# Antibody edits at a helical site on a Cuscuta pectinesterase inhibitor domain

The target is a pectinesterase inhibitor domain-containing protein from Cuscuta: MMIIFILFVASDPPLLVHSEKIIHPVLRGKKSTDNDGMGGDGGGNASLKKICEATEDAKLCVSTIFPLLKRRGGATTVQAVLEAGINASYELAKVGNAMAKKLAMGPTGGSEVKDCQGSFDDALYNINQTIEALKSQDVGTMNSMLSAVVSDMSDCDSSLAGNGSPLTNIGDKLANVTSICLGIVSQMEG

The starting design is an antibody Fv: VH: EVQLQQSGAELVRAGSSVKMSCKASGYTFTDYPMNWVKQRPGQGLEWIGYILPYNGRAKYNEKFKGKTTLTVDKSSSTAYMQLRSLTSEDSAVYFCARFSFSSKPEARSYWGQGTTLTVSS VL: DISMTQGTSSLSARLGDRVTISCRASQDIYNALNWYQQKPDGTVSLLIYYSSRLQSGVPSRFSGSGSGTDYSLTISTLEQEDIATYFCQQGLGMRYTFGGGTKLEIK

Computed backbone of the complex, before any changes:
Amino acid sequence: MMIIFILFVASDPPLLVHSEKIIHPVLRGKKSTDNDGMGGDGGGNASLKKICEATEDAKLCVSTIFPLLKRRGGATTVQAVLEAGINASYELAKVGNAMAKKLAMGPTGGSEVKDCQGSFDDALYNINQTIEALKSQDVGTMNSMLSAVVSDMSDCDSSLAGNGSPLTNIGDKLANVTSICLGIVSQMEG
Amino acid sequence: EVQLQQSGAELVRAGSSVKMSCKASGYTFTDYPMNWVKQRPGQGLEWIGYILPYNGRAKYNEKFKGKTTLTVDKSSSTAYMQLRSLTSEDSAVYFCARFSFSSKPEARSYWGQGTTLTVSS
Amino acid sequence: DISMTQGTSSLSARLGDRVTISCRASQDIYNALNWYQQKPDGTVSLLIYYSSRLQSGVPSRFSGSGSGTDYSLTISTLEQEDIATYFCQQGLGMRYTFGGGTKLEIK
């Protein structure tokens, strides 16, 4: 218990700054962006707002996906929105994996951090399987693998056992964005 | 043709350990998780866990952590399950299985024939 | 974990009856649901995959339906060979759980 608390202090709050560098433009919108509804507020993409309304967190959905759709161009379809969401999940998993590797090599690199690194490795694998399933329109595989990513992050949280790690923050963000993707997959056939 | 061939029935003493096997054929063993399932007499099915043969990483149902260890031998396409500290509660039929939840018709789930474990006191 | 509840553990019906077995998930499982038949000899066979899709070689009297949290297996015309125990399984997140099973008997 005391060692765990010391690890939180020593594990370096600036790791959130590193996560922020990669996630910042997109996931800061998760906090109800101060410029508000991201893209959707300024009369942005009405199709995106409609698709996002059927997800668990419409505001996070819009703030995460809108910048990615702008870069892509073209029509805002359920598939385009889903591709953007899966890509955002993949980037979060890469950030989390890199963070876990760094922590595992440092003074706080106990078995719990190494187990959580394994969970991020599993998440990367599962997101790659989702990308392949999207190419073949395999909705069943997409649902199963995206849900496995959410479970992977729950496994990481359990391994950390409330130690207050920055990995928990990135894991929660990944789980939230992934859950949004599940809501979009449900719209693929209808 | 995909086949999962399990080892024969086991009669073991309480307090000991047992290791049973599941030999896979008809597909690329390393491409799919291998699952294990417990069924007590007259009761339902309980998922124990799975193992990924390509890297040996296993995931367990919380109920079975500490009771079970899953391993693979890639060269023989065989998955193993070890149960430790056996009690009468462990007397059951144990299945290996390859599950699929794909929406495509070519994806299938396959079950082994089951291994009966009887734990004597 | 996602719990799966089958409505009854035992069901008696006559030959030719229409039989429906229910399965409820504790949360949305996005059609990640399989139905299995376990014969008295212990053999387990897949009947329905992805909630409603009939496995090859399975008689057309079997059908699956449902979405979200509520799913059903229907046997349109019960036959003697359908004496078995029927299980649902959810596969979301690769953390599988099974319904408690419904033993089907001919009365």
């Amino acid at each position: 218990m005391m060692i765990i608390f010391i690890l939180f202090v020593a594990s370096d709050p600036p790791l959130l700054v590193h996560s922020e560098k990669i996630i910042h433009p997109v996931l800061r919108g998760k906090k109800s962006t101060d410029n508000d509804g991201m893209g959707g507020d300024g009369g942005g993409n009405a199709s995106l707002k409609k698709i996002c309304e059927a997800t668990e967190d419409a505001k996070l959905c819009v703030s995460t996906i809108f910048p990615l759709l702008k870069r892509r161009g073209g029509a805002t379809t359920v598939q385009a929105v889903l591709e953007a969401g899966i890509n955002a999940s993949y980037e979060l998993a890469k950030v989390g994996n890199a963070m876990a590797k760094k922590l595992a090599m440092g003074p706080t690199g106990g078995s719990e951090v190494k187990d959580c690194q394994g969970s991020f490795d599993d998440a990367l694998y599962n997101i790659n399987q989702t990308i392949e399933a999207l190419k073949s329109q395999d909705v069943g595989t997409m649902n199963s693998m995206l849900s496995a990513v959410v479970s992977d992050m729950s496994d990481c949280d359990s391994s950390l056992a409330g130690n207050g790690s920055p990995l928990t923050n990135i894991g929660d963000k990944l789980a939230n964005v992934t859950s949004i993707c599940l809501g979009i997959v449900s719209q693929m056939e209808g | 043709e995909v086949q999962l061939q399990q080892s024969g029935a086991e009669l073991v003493r309480a307090g000991s350990s047992v290791k049973m096997s599941c030999k896979a054929s008809g597909y690329t063993f390393t491409d799919y998780p291998m699952n294990w399932v417990k069924q007590r007499p007259g009761q339902g099915l309980e998922w124990i866990g799975y193992i990924l043969p390509y890297n040996g990483r296993a995931k367990y149902n919380e109920k079975f952590k500490g009771k079970t260890t899953l391993t693979v031998d890639k060269s023989s396409s065989t998955a193993y399950m070890q149960l430790r500290s056996l009690t009468s509660e462990d007397s059951a039929v144990y299945f290996c299985a390859r599950f699929s939840f794909s929406s495509k018709p070519e994806a299938r789930s396959y079950w082994g024939q089951g291994t009966t474990l009887t734990v004597s006191s | 974990d996602i719990s799966m509840t089958q409505g009854t553990s035992s069901l008696s019906a006559r030959l030719g009856d229409r039989v429906t077995i229910s399965c409820r998930a504790s949360q949305d499982i996005y059609n990640a649901l399989n139905w299995y038949q376990q014969k008295p000899d212990g053999t387990v066979s897949l009947l329905i995959y992805y909630s409603s899709r009939l496995q090859s070689g399975v008689p057309s009297r079997f059908s699956g339906s449902g979405s979200g949290t509520d799913y059903s297996l229907t046997i349109s015309t019960l036959e003697q060979e359908d004496i078995a125990t029927y299980f649902c399984q959810q596969g979301l997140g690769m953390r599988y759980t099974f319904g408690g099973g419904t033993k089907l008997e001919i009365k």

All structures and binding outcomes described here come from computation rather than experiment. Binder residues are labelled VH or VL, and unlabelled residues belong to the target. Numbering runs sequentially along each chain and follows no antibody convention.

The site is mostly helical. An acidic patch of Asp122, Asp152 and Asp155, near Tyr125, faces CDR-H2. Loop residue Asp138 and the start of the following helix, Val139 and Gly140, meet CDR-H3. Further along that helix, Asn143, Ser144, Met145 and Ser147 face VL. Each variant is compared with the baseline, the best design so far, which is initially the starting Fv.

## The CDR3 loops at Asp138 and Ser144

The first variant is VH Ser102→Met/Ser103→Pro. Both serines hydrogen-bond to Asp138, and VH Ser103 also bonds to it through its backbone and reaches the backbone of Val139 and Gly140. Predicted affinity falls sharply, and no reliable pose emerges. The pair removes both hydroxyls, and proline lacks a backbone NH, so Asp138 is probably left short of hydrogen-bond donors.

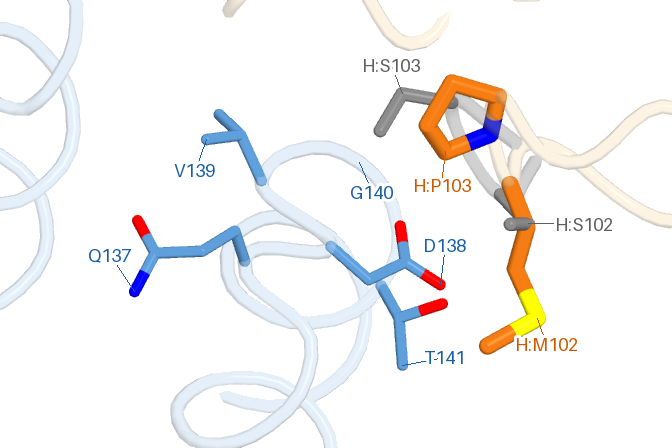
VH Ser102→Met/Ser103→Pro is laid onto the baseline pose near Asp138, Val139 and Gly140, with old side chains gray, new ones orange and target residues blue. In every panel, a dashed line is a polar contact in that particular model; the text counts only contacts that most of the models share.

In VL Gly91→Ser/Gly93→Leu, two glycines gain side chains. The backbone of VL Gly91 hydrogen-bonds to Ser144, while VL Gly93 grazes Ser144, Ser147, Ala148 and Ser151. The result is a large fall in predicted affinity. The variant cannot be placed with confidence, perhaps because CDR-L3 lies too close to the helix to accommodate the added atoms.

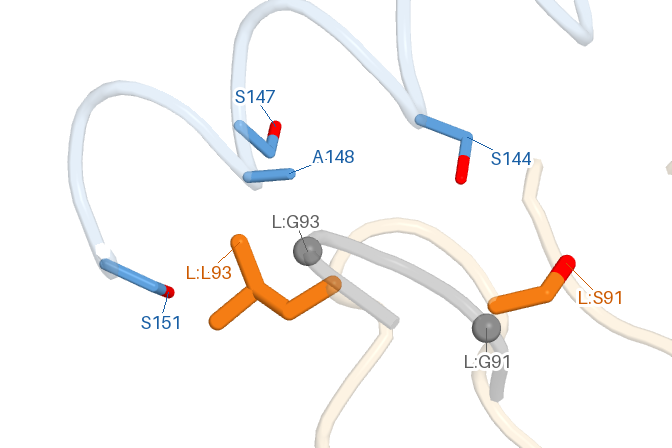
VL Gly91→Ser/Gly93→Leu is superimposed on the baseline pose beside Ser144, Ser147, Ala148 and Ser151.

VL Gly91→Leu/Leu92→Thr alters the same glycine at Ser144, together with the leucine that rests against Ser147. Predicted affinity drops steeply, with no dependable pose to inspect. This variant and the previous one both replace VL Gly91, which suggests that glycine's small size or backbone freedom matters there, although neither isolates it.

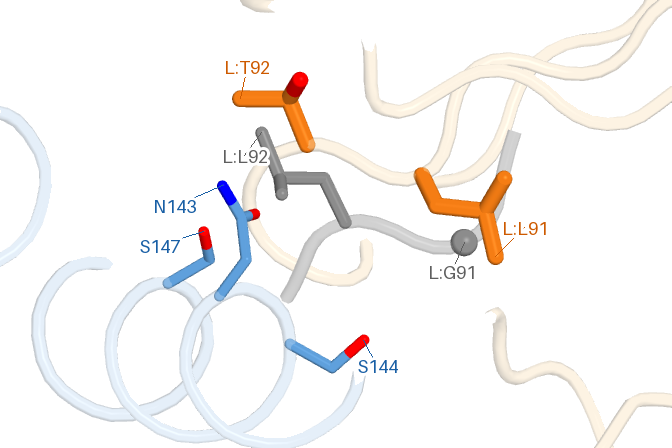
VL Gly91→Leu/Leu92→Thr is shown with Asn143, Ser144 and Ser147.

## CDR-H2 and the acidic patch, with the CDR3 loops

VH Tyr54→Arg/Ser103→Tyr replaces a tyrosine that brushes Tyr125 and the serine bonded to Asp138, Val139 and Gly140. Predicted affinity falls far below the baseline. VH Arg54 forms salt bridges with Asp121 and Asp122 and lies against Tyr125, and VH Asn55 gains a hydrogen bond to Asp122. VH Tyr103 contacts Gln137 through Val139 and keeps the backbone bond to Asp138, but the serine's side-chain bonds vanish. Also lost are the VH Lys59 salt bridge to Asp122, the VL Gly91 bond to Ser144 and VL Met94 packing against Met145. The new charge pairs apparently cannot compensate.

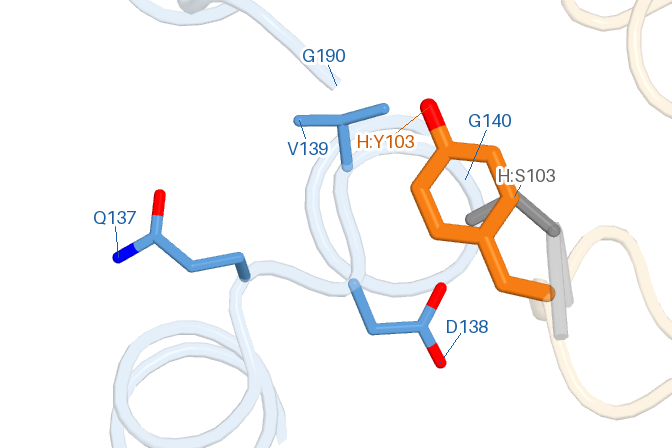
VH Ser103→Tyr is shown with Gln137, Asp138, Val139 and Gly140.

The next variant is VH Lys59→Asn/VL Leu92→Ser. The lysine forms salt bridges with Asp122, Asp152 and Asp155, and the leucine covers Ser147. A steep fall in predicted affinity follows, and the binding mode is uncertain. A short, neutral asparagine is unlikely to serve the aspartate cluster as lysine does, though losing the leucine may contribute.

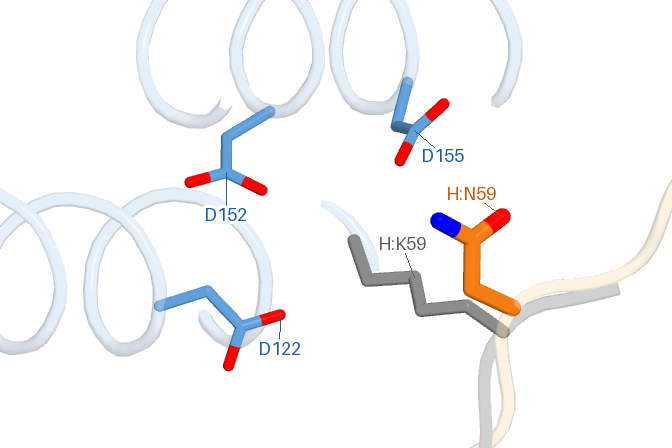
VH Lys59→Asn is overlaid on the baseline pose among Asp122, Asp152 and Asp155.

VH Tyr54→Leu/VL Leu92→Thr changes the residues that skim Tyr125 and lean on Ser147, respectively. Predicted affinity rises, and both edits enter the baseline. VH Leu54 has no persistent contact with the target and VL Thr92 only grazes Ser147, so the contacts do not explain the gain. Tolerance of threonine here does point to VL Gly91→Leu as the likelier cause of that earlier variant's fall.

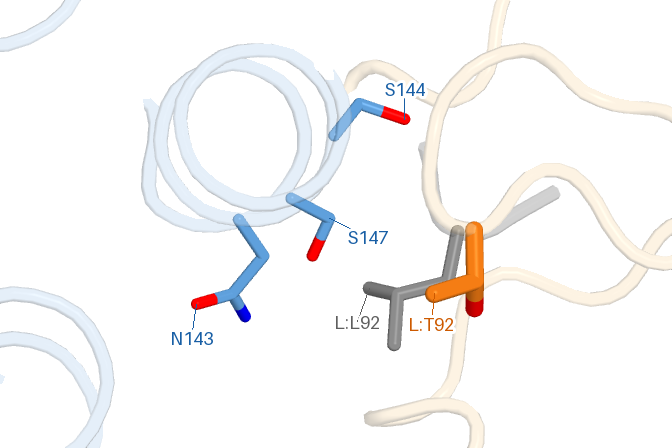
VL Leu92→Thr is shown beside Asn143, Ser144 and Ser147.

## The helix face around Thr141 and Ser144

VH Phe101→Pro/VL Thr92→Leu replaces a phenylalanine in faint contact with Gly140 and Thr141, and returns the threonine near Ser147 to leucine. Predicted affinity rises, making this variant the baseline. VH Pro101 sits against Thr141 and Ser144, and VL Leu92 against Asn143 and Ser147. The backbones of VL Gly93 and VL Met94 gain hydrogen bonds to Ser144, although VL Met94 gives up a contact with Ala148. The compact proline may let CDR-L3 settle closer to the helix, but its share cannot be separated from the leucine's. The design now differs from the start by VH Tyr54→Leu/Phe101→Pro.

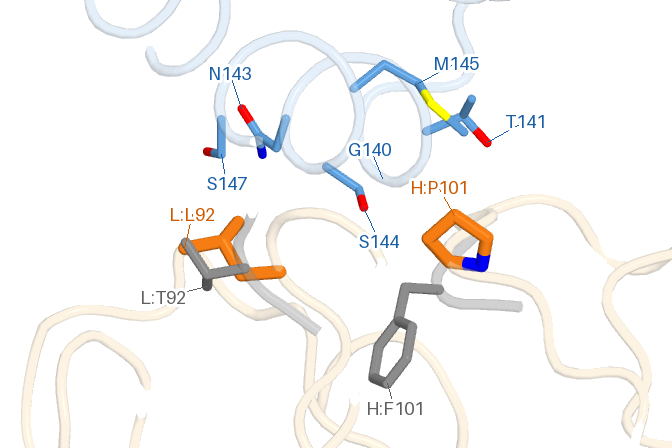
VH Phe101→Pro/VL Thr92→Leu is shown along Thr141, Asn143, Ser144 and Ser147.

In VH Pro101→Leu/Lys104→His, the proline against Thr141 and Ser144 is exchanged along with a lysine that contacts Asp138 and hydrogen-bonds to the Ser136 backbone. Predicted affinity falls by a wide margin. VH His104 preserves the lysine's contacts, but VH Leu101 merely brushes Gly140 and Thr141, and VL Gly93 and VL Met94 lose backbone bonds to Ser144. That pattern makes removal of the proline the more plausible cause.

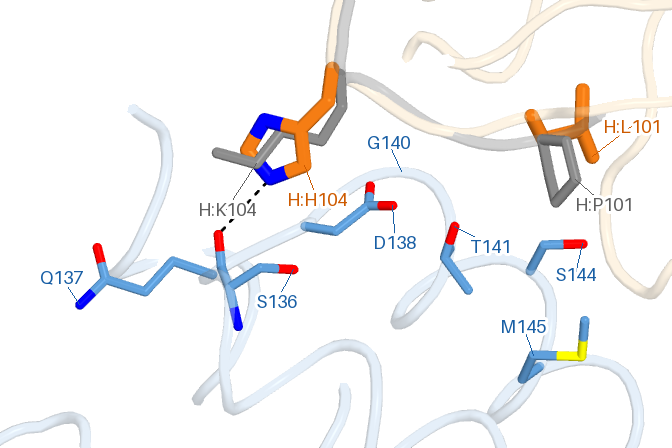
VH Pro101→Leu/Lys104→His is shown with Ser136, Asp138, Thr141 and Ser144.

VH Leu54→Gly/Pro101→His pairs another replacement of the proline at Thr141 and Ser144 with removal of a leucine that has no lasting target contact. The fall in predicted affinity is large. VH His101 still meets Thr141 and Ser144 and adds a backbone-to-backbone bond with Thr141, yet the pose shifts. VH Leu52 loses its packing against Tyr125, VH Arg57 its packing against Gly118, and VL Met94 its bond to Ser144. Either the larger histidine or a more flexible CDR-H2 could be unseating the Fv.

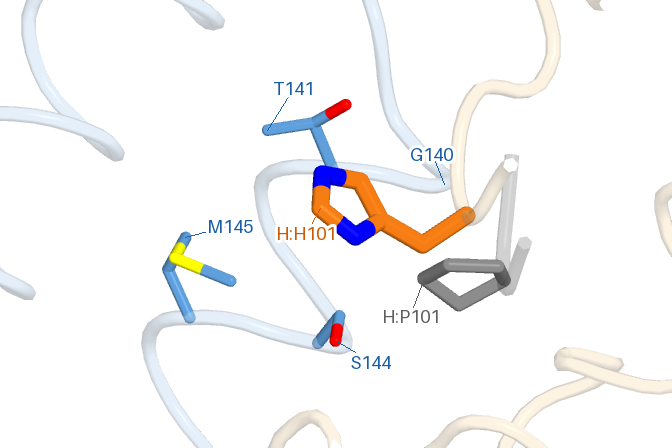
VH Pro101→His is shown with Gly140, Thr141, Ser144 and Met145.

VL Tyr50→His/Gly93→His changes a tyrosine lying over Val139 and Gly140 and a glycine whose backbone bonds to Ser144. Predicted affinity drops sharply. VL His50 hardly reaches Val139 and Gly140, while VL His93 contacts Ser147, Ala148 and Ser151 in place of the Ser144 bonds. The Fv moves, costing VL Leu92 its contact with Asn143 and VL Met94 its bond to Ser144. As with the earlier leucine, a side chain at VL position 93 may hold the loop off the helix, and the smaller ring at VL position 50 may add to the loss.

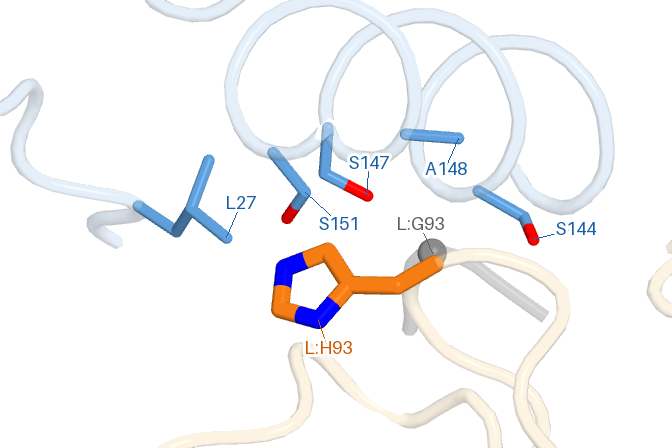
VL Gly93→His is shown facing Ser144, Ser147, Ala148 and Ser151.

## The Asp138 loop and the rim of the site

VH Ser103→Arg/VL Met94→His replaces the serine bonded to Asp138, Val139 and Gly140, and the methionine that touches Met145 and bonds to Ser144 through its backbone. Predicted affinity falls. In a shifted pose, VH Arg103 keeps the backbone bond to Asp138, bonds to the Gln137 backbone and contacts Val139. VL His94 stays against Met145 and bonds to Asn126, but no longer to Ser144, and VH Lys104 loses its bond to Ser136. Like tyrosine, arginine seems unable to reproduce the fit of a small hydroxyl at the start of the helix, though neither is tested alone.

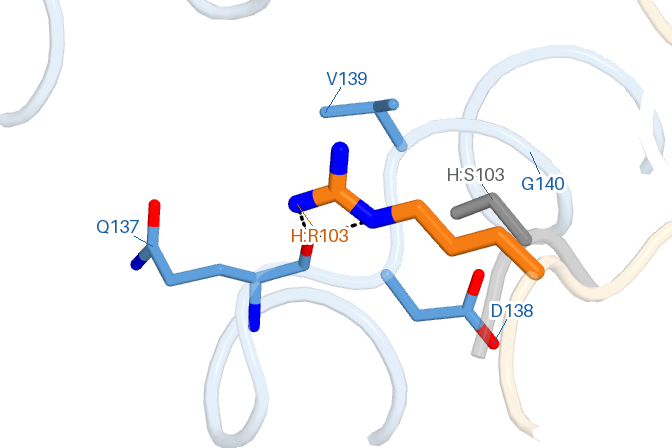
VH Ser103→Arg is shown beside Gln137, Asp138, Val139 and Gly140.

In VH Asp31→Trp/Ser102→Asn, the original aspartate only skims Tyr125, whereas the serine hydrogen-bonds to Asp138. Predicted affinity falls steeply, leaving no trustworthy pose. Asparagine can donate hydrogen bonds, so the position may need serine's short reach as well as its polarity. The bulky tryptophan could equally be responsible.

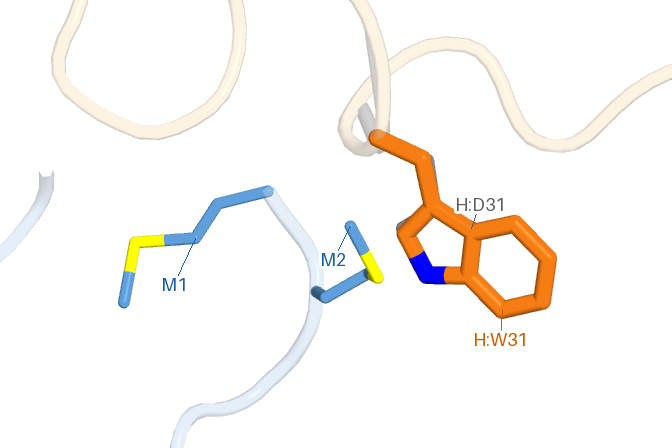
VH Asp31→Trp is laid onto the baseline pose, with target Met1 and Met2 drawn.

VH Thr30→Met/VL Tyr50→Ile changes a threonine with no stable target contact and the tyrosine covering Val139 and Gly140. Predicted affinity ends far below the baseline, and the complex cannot be modelled with confidence. Both replacements of VL Tyr50 accompany large falls, suggesting that its broad ring suits the flat surface at Gly140, although each comes with a second edit.

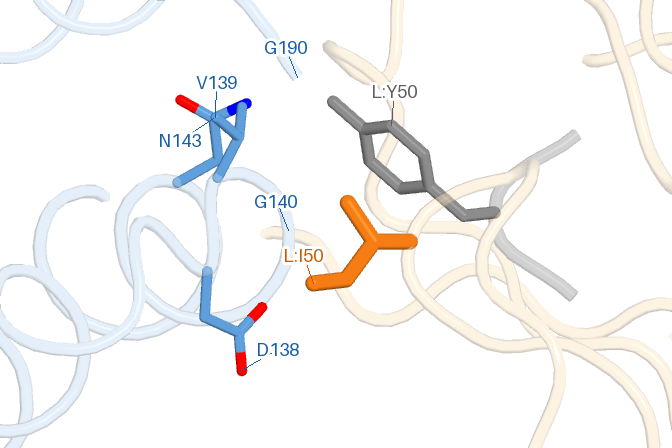
VL Tyr50→Ile is shown near Asp138, Val139, Gly140 and Asn143.

VH Lys104→Asn/VL Tyr30→Arg exchanges the lysine at Ser136 and Asp138 and a tyrosine resting on Asn143. Predicted affinity rises, and both edits are carried forward. VH Asn104 retains the lysine's contacts and adds a hydrogen bond to the Ser136 side chain. VL Arg30 contacts Asn143, bonds to it through its own backbone, and extends to lie against Leu182, hydrogen-bonding to that residue's backbone and to Ser186. A short amide plausibly suits the nearby serine, while arginine's length reaches another helical segment. Either edit, or both, may supply the gain.

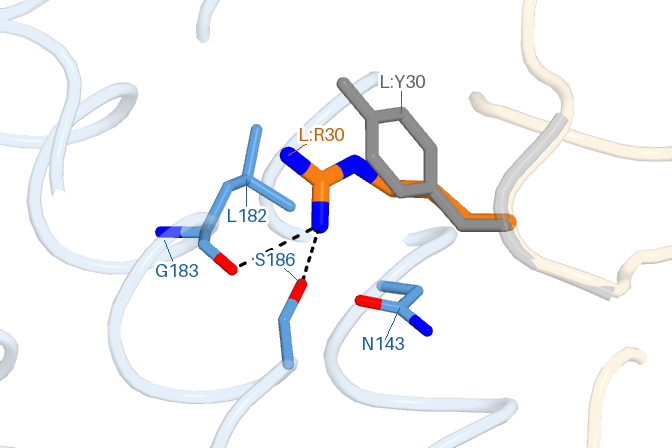
VL Tyr30→Arg is shown with Asn143, Leu182, Gly183 and Ser186.

VH Leu52→Arg/Arg108→Ala replaces a leucine packed against Tyr125 and an arginine with no consistent target contact. Predicted affinity is essentially unchanged, and the baseline stands. VH Arg52 keeps the Tyr125 contact and adds a salt bridge to Asp122 and a hydrogen bond to Asn126, while VH Asn104 loses its bond to the Ser136 side chain. Because VH Arg57 and VH Lys59 already pair with Asp122, further positive charge may add little.

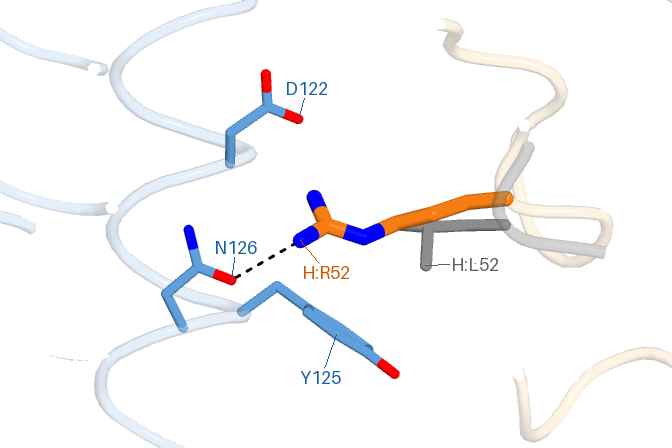
VH Leu52→Arg is shown with Asp122, Tyr125 and Asn126.

## The interface as a whole

The best design carries VH Tyr54→Leu/Phe101→Pro/Lys104→Asn and VL Tyr30→Arg. Its predicted affinity is far above that of the start, and its interface is modelled with confidence.

Its sequence is: VH: EVQLQQSGAELVRAGSSVKMSCKASGYTFTDYPMNWVKQRPGQGLEWIGYILPLNGRAKYNEKFKGKTTLTVDKSSSTAYMQLRSLTSEDSAVYFCARFSPSSNPEARSYWGQGTTLTVSS VL: DISMTQGTSSLSARLGDRVTISCRASQDIRNALNWYQQKPDGTVSLLIYYSSRLQSGVPSRFSGSGSGTDYSLTISTLEQEDIATYFCQQGLGMRYTFGGGTKLEIK

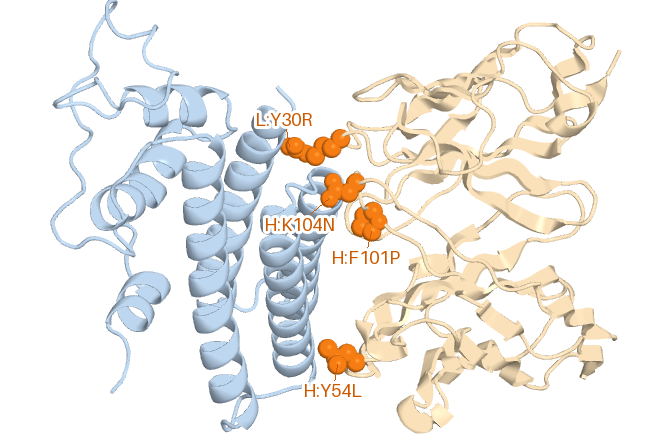
The final complex is shown with the target pale blue, the binder pale orange and the side chains that differ from the start as orange spheres.

Since the edits come in pairs, preferences at single positions remain inferences. At the acidic patch, the predictions favor long cationic side chains at VH 57 and VH 59, with VH Leu52 against Tyr125. Around Asp138 they favor small polar residues: serines at VH 102 and VH 103, and asparagine at VH 104 to engage Ser136.

Along the helix, the predictions favor close approach. A compact proline at VH 101 and glycines at VL 91 and VL 93 appear to let the CDR-L3 backbone bond to Ser144, flanked by VL Leu92 and VL Met94. At the rim they favor tyrosine at VL 50, which covers Val139 and Gly140 and bonds to Glu189 in the final model, and a long hydrogen-bond donor such as arginine at VL 30, reaching Leu182 and Ser186.

The predictions argue against enlarging the CDR-L3 glycines or the two CDR-H3 serines, neutralizing VH Lys59, or replacing VH Pro101 or VL Tyr50. Variants with extra salt bridges to Asp122 show no net predicted gain, and new contacts are disfavored when they come at the cost of the hydrogen bonds around Asp138 and Ser144.